Lessons from a minibinder designed against a single-stranded DNA-binding protein

Target sequence: MSERIWNQRMLGMTFNAVDGRITIFRSTLEALGWPVYYRFLYNRQANQVAVQNCAAEDVGSHKTPKLNEGNSCEIKCKALVQMIYRDAHWNKSRTYRMEGKSIPGQKLVSFDLSTPFLVENGKALDESPTKPLCGENTSAAESSSALPIKRDSGAV

Starting binder sequence: MKKKKKEEKELEELEEKLLDKALDILEKKNPNPKWVVLVMKVKKENGRLFASATIYIFPDDGKPLVEIEVEIEQDDDEVKVVKVKKFQ

Modelled complex:
């Protein structure tokens, strides 16, 4: 039950350099409004990539393929994948997954390439990898606590 | 088999060279782009391989601002700008 709810909230996209393949999750397509056509947008300087619901006439448009049995669309896009892996300094033998953010006013879901997850056998590696920590923190998302700024209130 | 592998390797080298040059041109033309669409195509003409990339630069509002098309020919170190179109 909770896993299904959690997966429904994850706007996901996965990159594989070996085949030049991008996998777009069903949830991402749903957030885009089930586009008939889509395209990829790249912001190299901000280290972001996006999937956009677009028209057939738009530059770079692709007809959205049918979902596979894993509830995702698989797309070959070698040039974009090579560029992302090189710019992000990713290991070409590894698969990376991204969680995105919907921007409805632009009909897109954007992904921050600075925070990838390693994927093994279709599952994202977490804090308990059998390998050296793959760019992820050993302490589970820092638990944190993410409250480094809470300290500021002192003035008043 | 070996011929196919050699041609495939040549294509990959051409695409990589084009990608490097296209990104350099993009940064020169727009030092702070919001979104870029990159479309790459390969064609063979008169026995020579050509790779082209089309670069679309978007402002913050999502409408395309500039279209730049670049091309590189097999064995050429120079990327040629084939088309520049500004959207008004």
């Amino acid at each position: 039950m909770s896993e299904r709810i959690w997966n429904q909230r994850m706007l996901g996209m996965t990159f594989n350099a070996v085949d030049g393949r991008i996998t777009i999750f069903r949830s991402t397509l749903e957030a885009l409004g089930w586009p008939v056509y889509y395209r990829f947008l790249y912001n190299r300087q901000a280290n972001q990539v996006a999937v956009q619901n677009c028209a057939a006439e738009d530059v770079g448009s692709h007809k959205t393929p049918k979902l596979n049995e894993g509830n995702s669309c698989e797309i070959k896009c070698k040039a974009l994948v090579q560029m992302i892996y090189r710019d992000a300094h990713w290991n070409k033998s590894r698969t990376y997954r991204m969680e995105g953010k919907s921007i409805p006013g632009q009909k897109l879901v954007s992904f921050d390439l600075s925070t990838p997850f390693l994927v093994e056998n279709g599952k994202a590696l977490d804090e308990s990898p059998t390998k050296p920590l793959c760019g992820e923190n050993t302490s589970a998302a820092e638990s944190s606590s993410a409250l480094p700024i809470k300290r500021d209130s002192g003035a008043v | 088999m070996k011929k196919k592998k050699k041609e495939e390797k040549e294509l990959e080298e051409l695409e990589e060279k084009l990608l490097d040059k296209a990104l350099d041109i993009l940064e020169k033309k727009n030092p702070n782009p919001k979104w870029v669409v990159l479309v790459m195509k390969v064609k063979k003409e008169n026995g020579r391989l050509f790779a082209s990339a089309t670069i679309y630069i978007f402002p913050d509002d999502g409408k395309p601002l500039v279209e730049i098309e670049v091309e590189i020919e097999q064995d050429d170190d120079e990327v040629k700008v084939v088309k520049v179109k500004k959207f008004q």

The site on the target spanned a helical patch (K78, A79, Q82, M83, R86), strand residues including R39, L41 and Y42, and loop residues including R44, Q45 and V59. The binder's first helix lay against the helical patch, its first strand paired with target Y42, and the loop between them ran past target Q45. All structures and outcomes here were computed rather than measured, with each edit's effect inferred from a modelled interface. Edits always refer to the binder.

1. The first candidate combined V36L, M40Q and F58Y, and predicted binding was weaker. Binder V36 had formed a backbone hydrogen bond with target Y42, M40 had grazed target A79, and F58 had rested against target R39. The candidate could not be placed reliably, so its contacts offered no explanation. The starting sequence remained the working design.

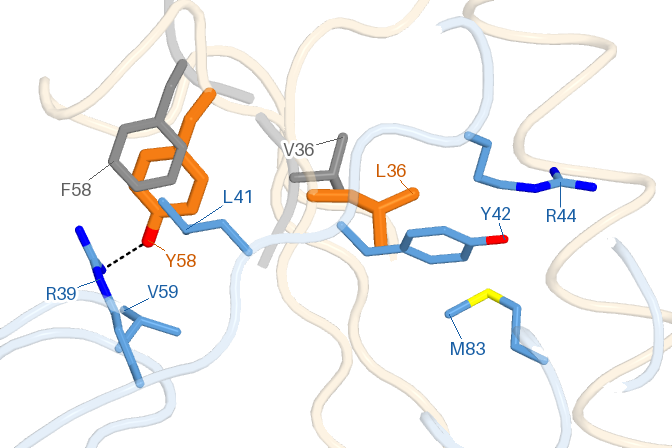
V36L and F58Y with target R39, Y42 and M83, showing old side chains in gray, new ones in orange and target residues in blue. These views use one predicted model apiece and draw its polar contacts as dashes; the text counts only contacts that most of the models share.

2. V36I with L38M was expected to enhance affinity. Binder I36, in the first strand, kept the backbone bond and added side-chain contact with target Y42, R44 and M83, while M38 met target M83 as leucine had. Isoleucine retains valine's strand-favoring β-branch and is one carbon larger, which may have improved the fit. This became the working design.

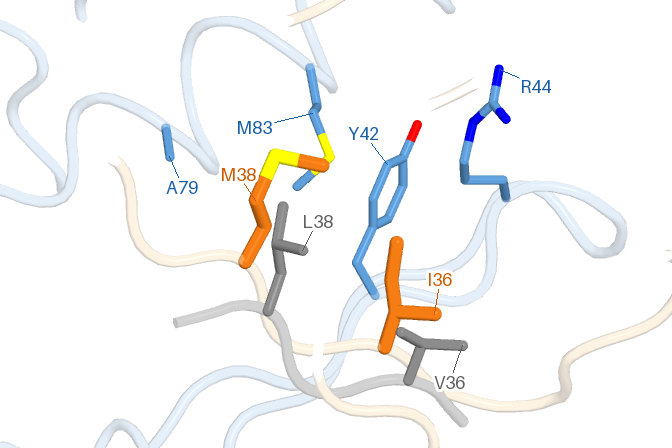
V36I and L38M beside target Y42, R44, A79 and M83.

3. With P31Y, W35N and G62E, the binder was predicted to bind far worse, and no dependable pose emerged. Binder P31 had hydrogen-bonded through its backbone to target Q45, and G62 had brushed target R39. W35 had lain across target L41, Y42, N43, Q48, V49 and A50. Small, polar asparagine could hardly cover that surface, making it the likeliest cause, though untested alone.

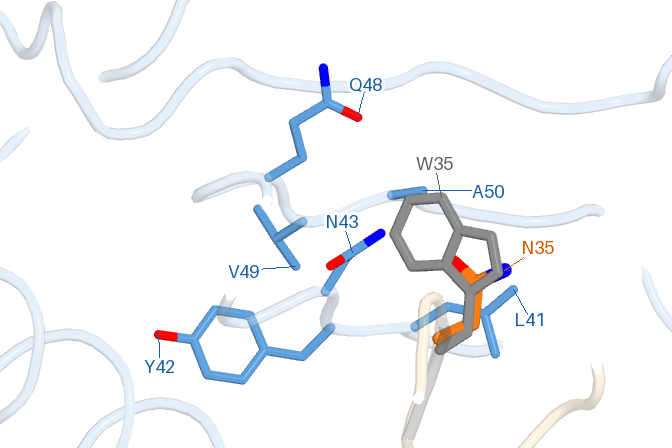
W35N, laid onto the earlier design's pose, with target L41, Y42, N43, Q48, V49 and A50.

4. D20S and I36L together were expected to reduce affinity. On the binder's helix, S20 made only a hydrogen bond to target R86 where aspartate had made a salt bridge. L36 kept the strand pairing but lost touch with target M83. Either the missing charge or the altered branching could have been responsible.

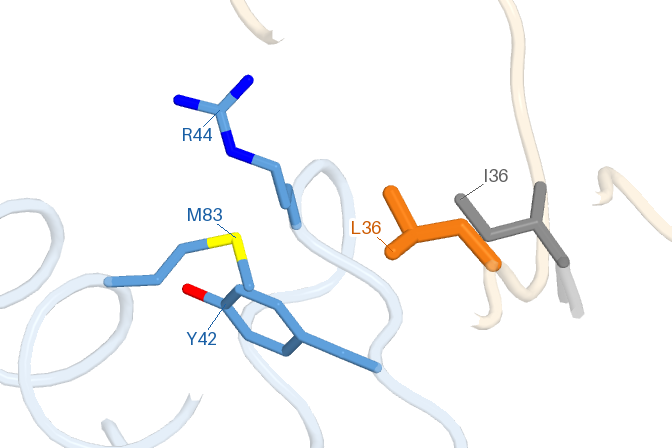
I36L near target Y42, R44 and M83.

5. K34Q, V37L and M40I left predicted binding about the same. Binder Q34 preserved the backbone bond to target N43, and I40 met target A79 as methionine had. The longer L37 settled against target L41, V59 and G60, but with no net benefit, and the working design stood.

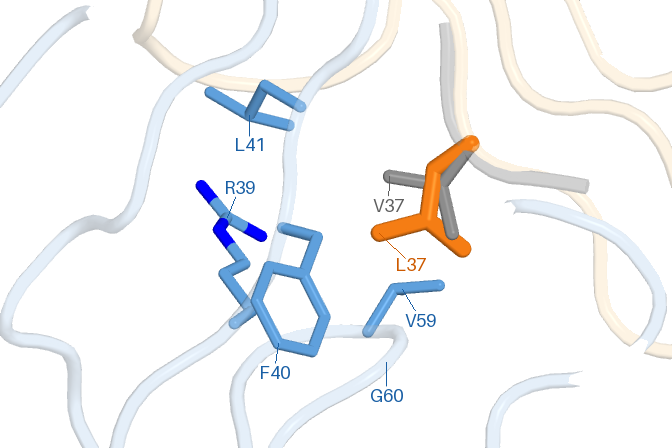
V37L among target R39, F40, L41, V59 and G60.

6. The candidate carrying P31H and K34T was expected to be a weaker binder. Binder T34 still bonded to target N43, but H31 and its neighbor N32 both lost their hydrogen bonds to target Q45. Proline's rigid ring may have been holding this loop in shape.

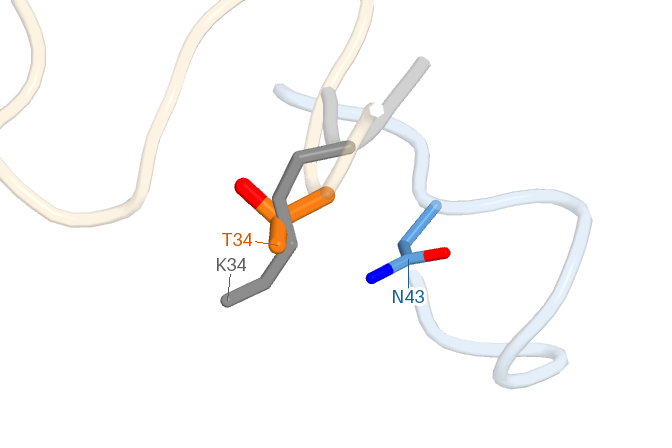
K34T next to target N43.

7. For E15D, E16S and L23D, predicted affinity was essentially unchanged. The shortened binder residues 15 and 16 gave up salt bridges to target K78 and K92. D23 exchanged leucine's nonpolar contact with target R44 for salt bridges to R44 and R86, while binder E27 lost its own bridge to R44. Gains and losses may have cancelled, and the edits were not kept.

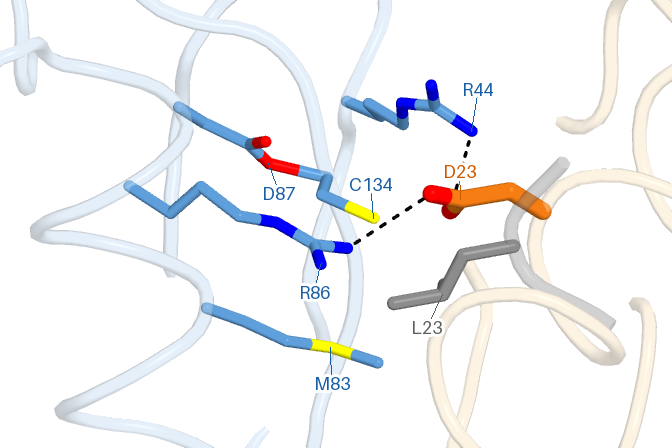
L23D with target R44, M83 and R86.

8. K21V, M38L and F87Y gave a candidate predicted to bind better, and it became the working design. Binder L38, restored to its starting identity, still contacted target M83, while positions 21 and 87 had no lasting target contact before or after. Elsewhere, binder N32 came to rest against target Q45, and P64 against target V59. The benefit may have been indirect, and no single edit could be credited.

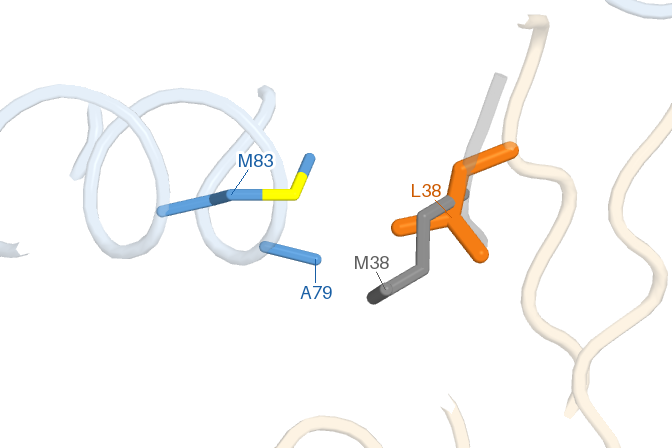
M38L beside target A79 and M83.

9. L23A, T54N and V84I were expected to reduce affinity sharply. Binder L23 had nestled against target R44 and M83, which alanine scarcely reached. Strand positions 54 and 84 stayed clear of the target. The pose shifted, plausibly because of the gap left at 23, although losing a β-branched residue at 54 might also have disturbed the fold.

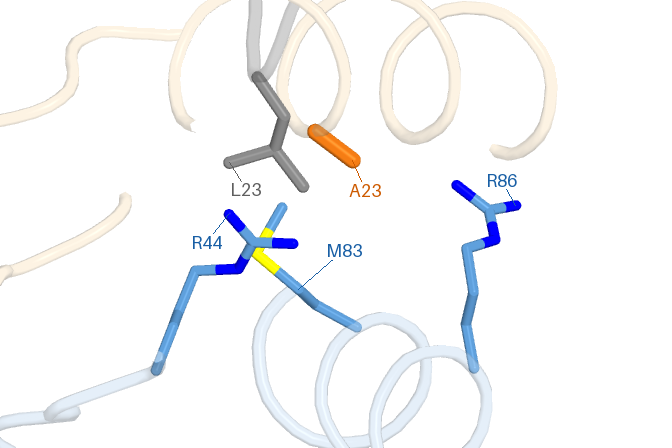
L23A facing target R44, M83 and R86.

10. With V84I and Q88N, predicted binding was stronger. Neither binder position, in the last strand and at the chain's end, held a steady target contact before or after. Binder L19 newly met target Q82, but the contacts otherwise left the gain unexplained. Both edits entered the working design, suggesting that V84I had not driven the previous candidate's decline.

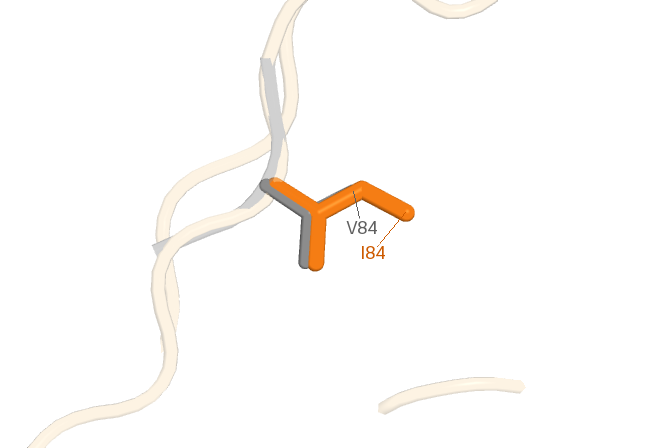
V84I, with the old binder laid onto the new pose and no target residue close enough to draw.

11. The pairing of N32K and E67R was predicted to bind much worse. Binder K32 lost the contact that asparagine had made with target Q45, while position 67, in the third strand, remained off the interface. The pose moved, and binder P64 left target V59. Both edits added positive charge, perhaps unwelcome near a site rich in arginine and lysine.

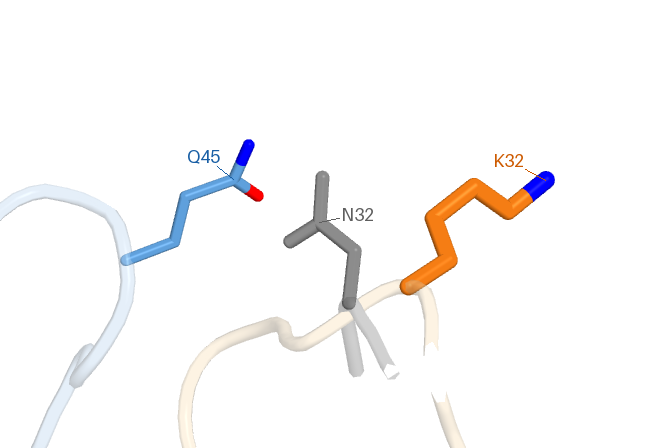
N32K near target Q45.

12. N32K, this time with K85R and K86I, was expected to give a far weaker binder. Binder K32 only skimmed target Q45, and P64 again parted from target V59. Positions 85 and 86 had no steady target contact in either form, so suspicion fell on the shared lysine edit.

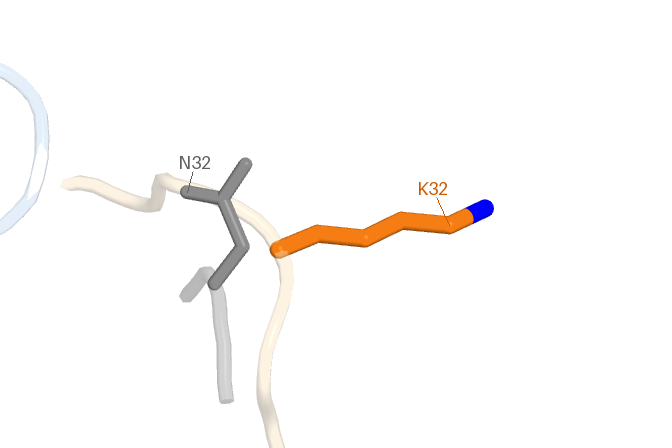
N32K, with the old binder laid onto the new pose and no target residue near enough to be shown.

13. After L19V and D24E, predicted binding was much weaker. Binder L19 had reached target Q82 and M83, whereas the shorter valine met A79 instead. Position 24 stayed out of contact. Binder L23 also lost target R44, and P31 its bond to target Q45. Valine's shorter reach and poorer fit in helices may have unsettled this face, despite new salt bridges nearby.

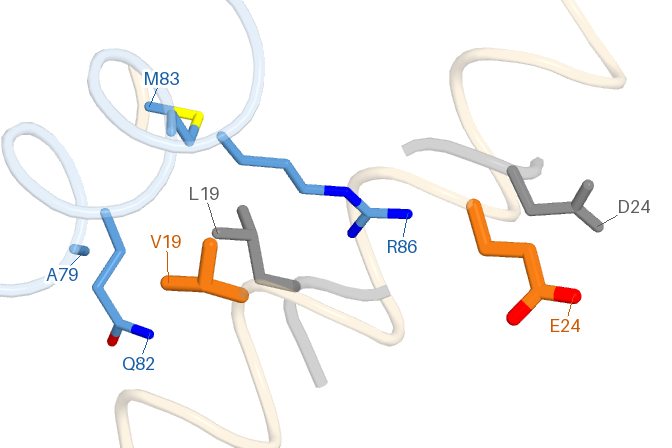
L19V and D24E with target A79, Q82, M83 and R86.

14. E16K, L23A and G62I were expected to reduce affinity greatly. Binder A23 again lacked leucine's hold on target R44 and M83. K16 lost glutamate's faint contact with target Q82, and I62 made only glancing contacts around target R39 and L41. Binder E12 also lost its salt bridge to target K78, though E15 formed one. The recurrence of L23A pointed to that edit without isolating it.

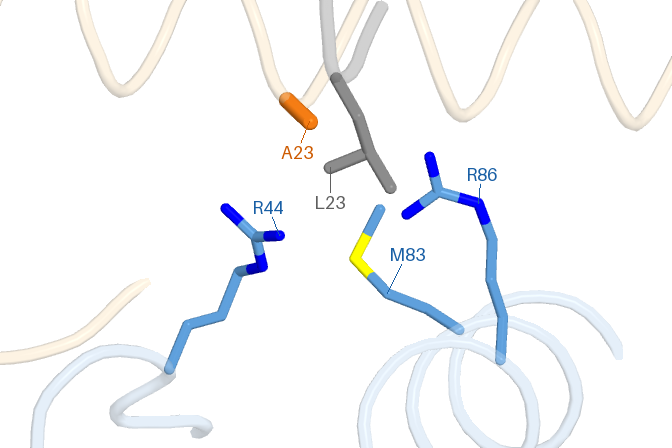
L23A opposite target R44, M83 and R86.

15. K29E with N32K was predicted to bind far worse. Binder position 29, on the helix, had no stable target contact either way. K32 did contact target Q45 here, yet binder V37 left target L41, and P64 once more left target V59. Losing Q45 therefore could not explain every N32K result. Lysine may instead have altered the loop's shape and the binder's seating.

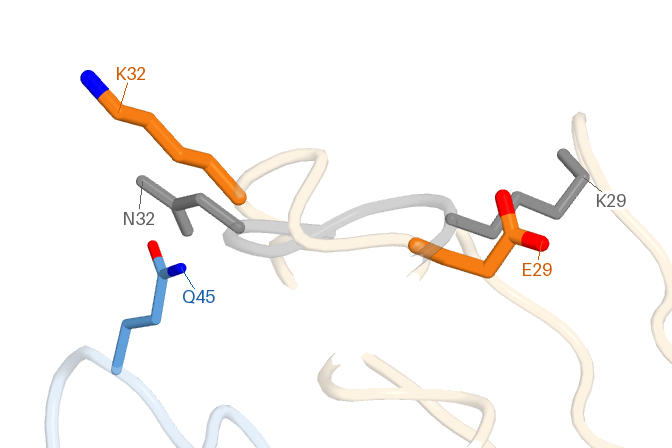
N32K and K29E with target Q45.

The best design overall was candidate 10, which carried K21V, V36I, V84I, F87Y and Q88N. It had a confidently modelled interface and was expected to be a far stronger binder than the start.

Final binder sequence: MKKKKKEEKELEELEEKLLDVALDILEKKNPNPKWIVLVMKVKKENGRLFASATIYIFPDDGKPLVEIEVEIEQDDDEVKVVKIKKYN

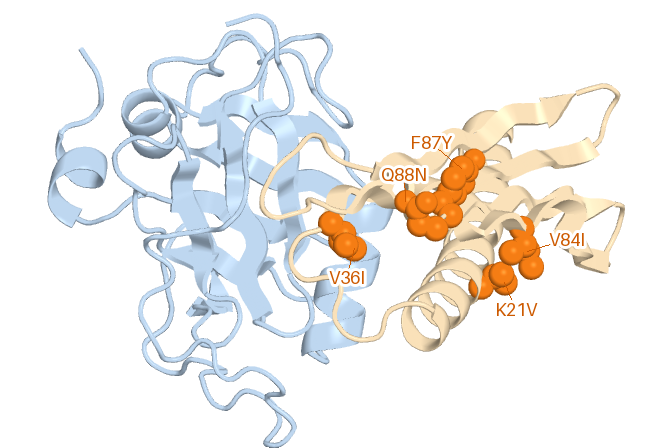
The final complex, with the target in pale blue, the binder in pale orange and side chains that differ from the start as orange spheres.

The predictions favored a nonpolar core: a large aromatic at binder 35 over the target's strands, isoleucine at 36 pairing with target Y42, and leucines at 19, 23 and 38 around target M83. Around that core, they favored acidic residues at binder 12, 20 and 27, facing target K78, R86 and R44, and a loop with P31 and N32 against target Q45.

Conservative swaps at binder 37 and 40 appeared tolerable, as did aspartate at 23, where it could pair with the target's arginines. The predictions argued against alanine at 23 and lysine at 32 most consistently, and also against valine at 19, leucine at 36, and replacing P31 or W35. Because every candidate combined edits, each of these preferences remained an inference.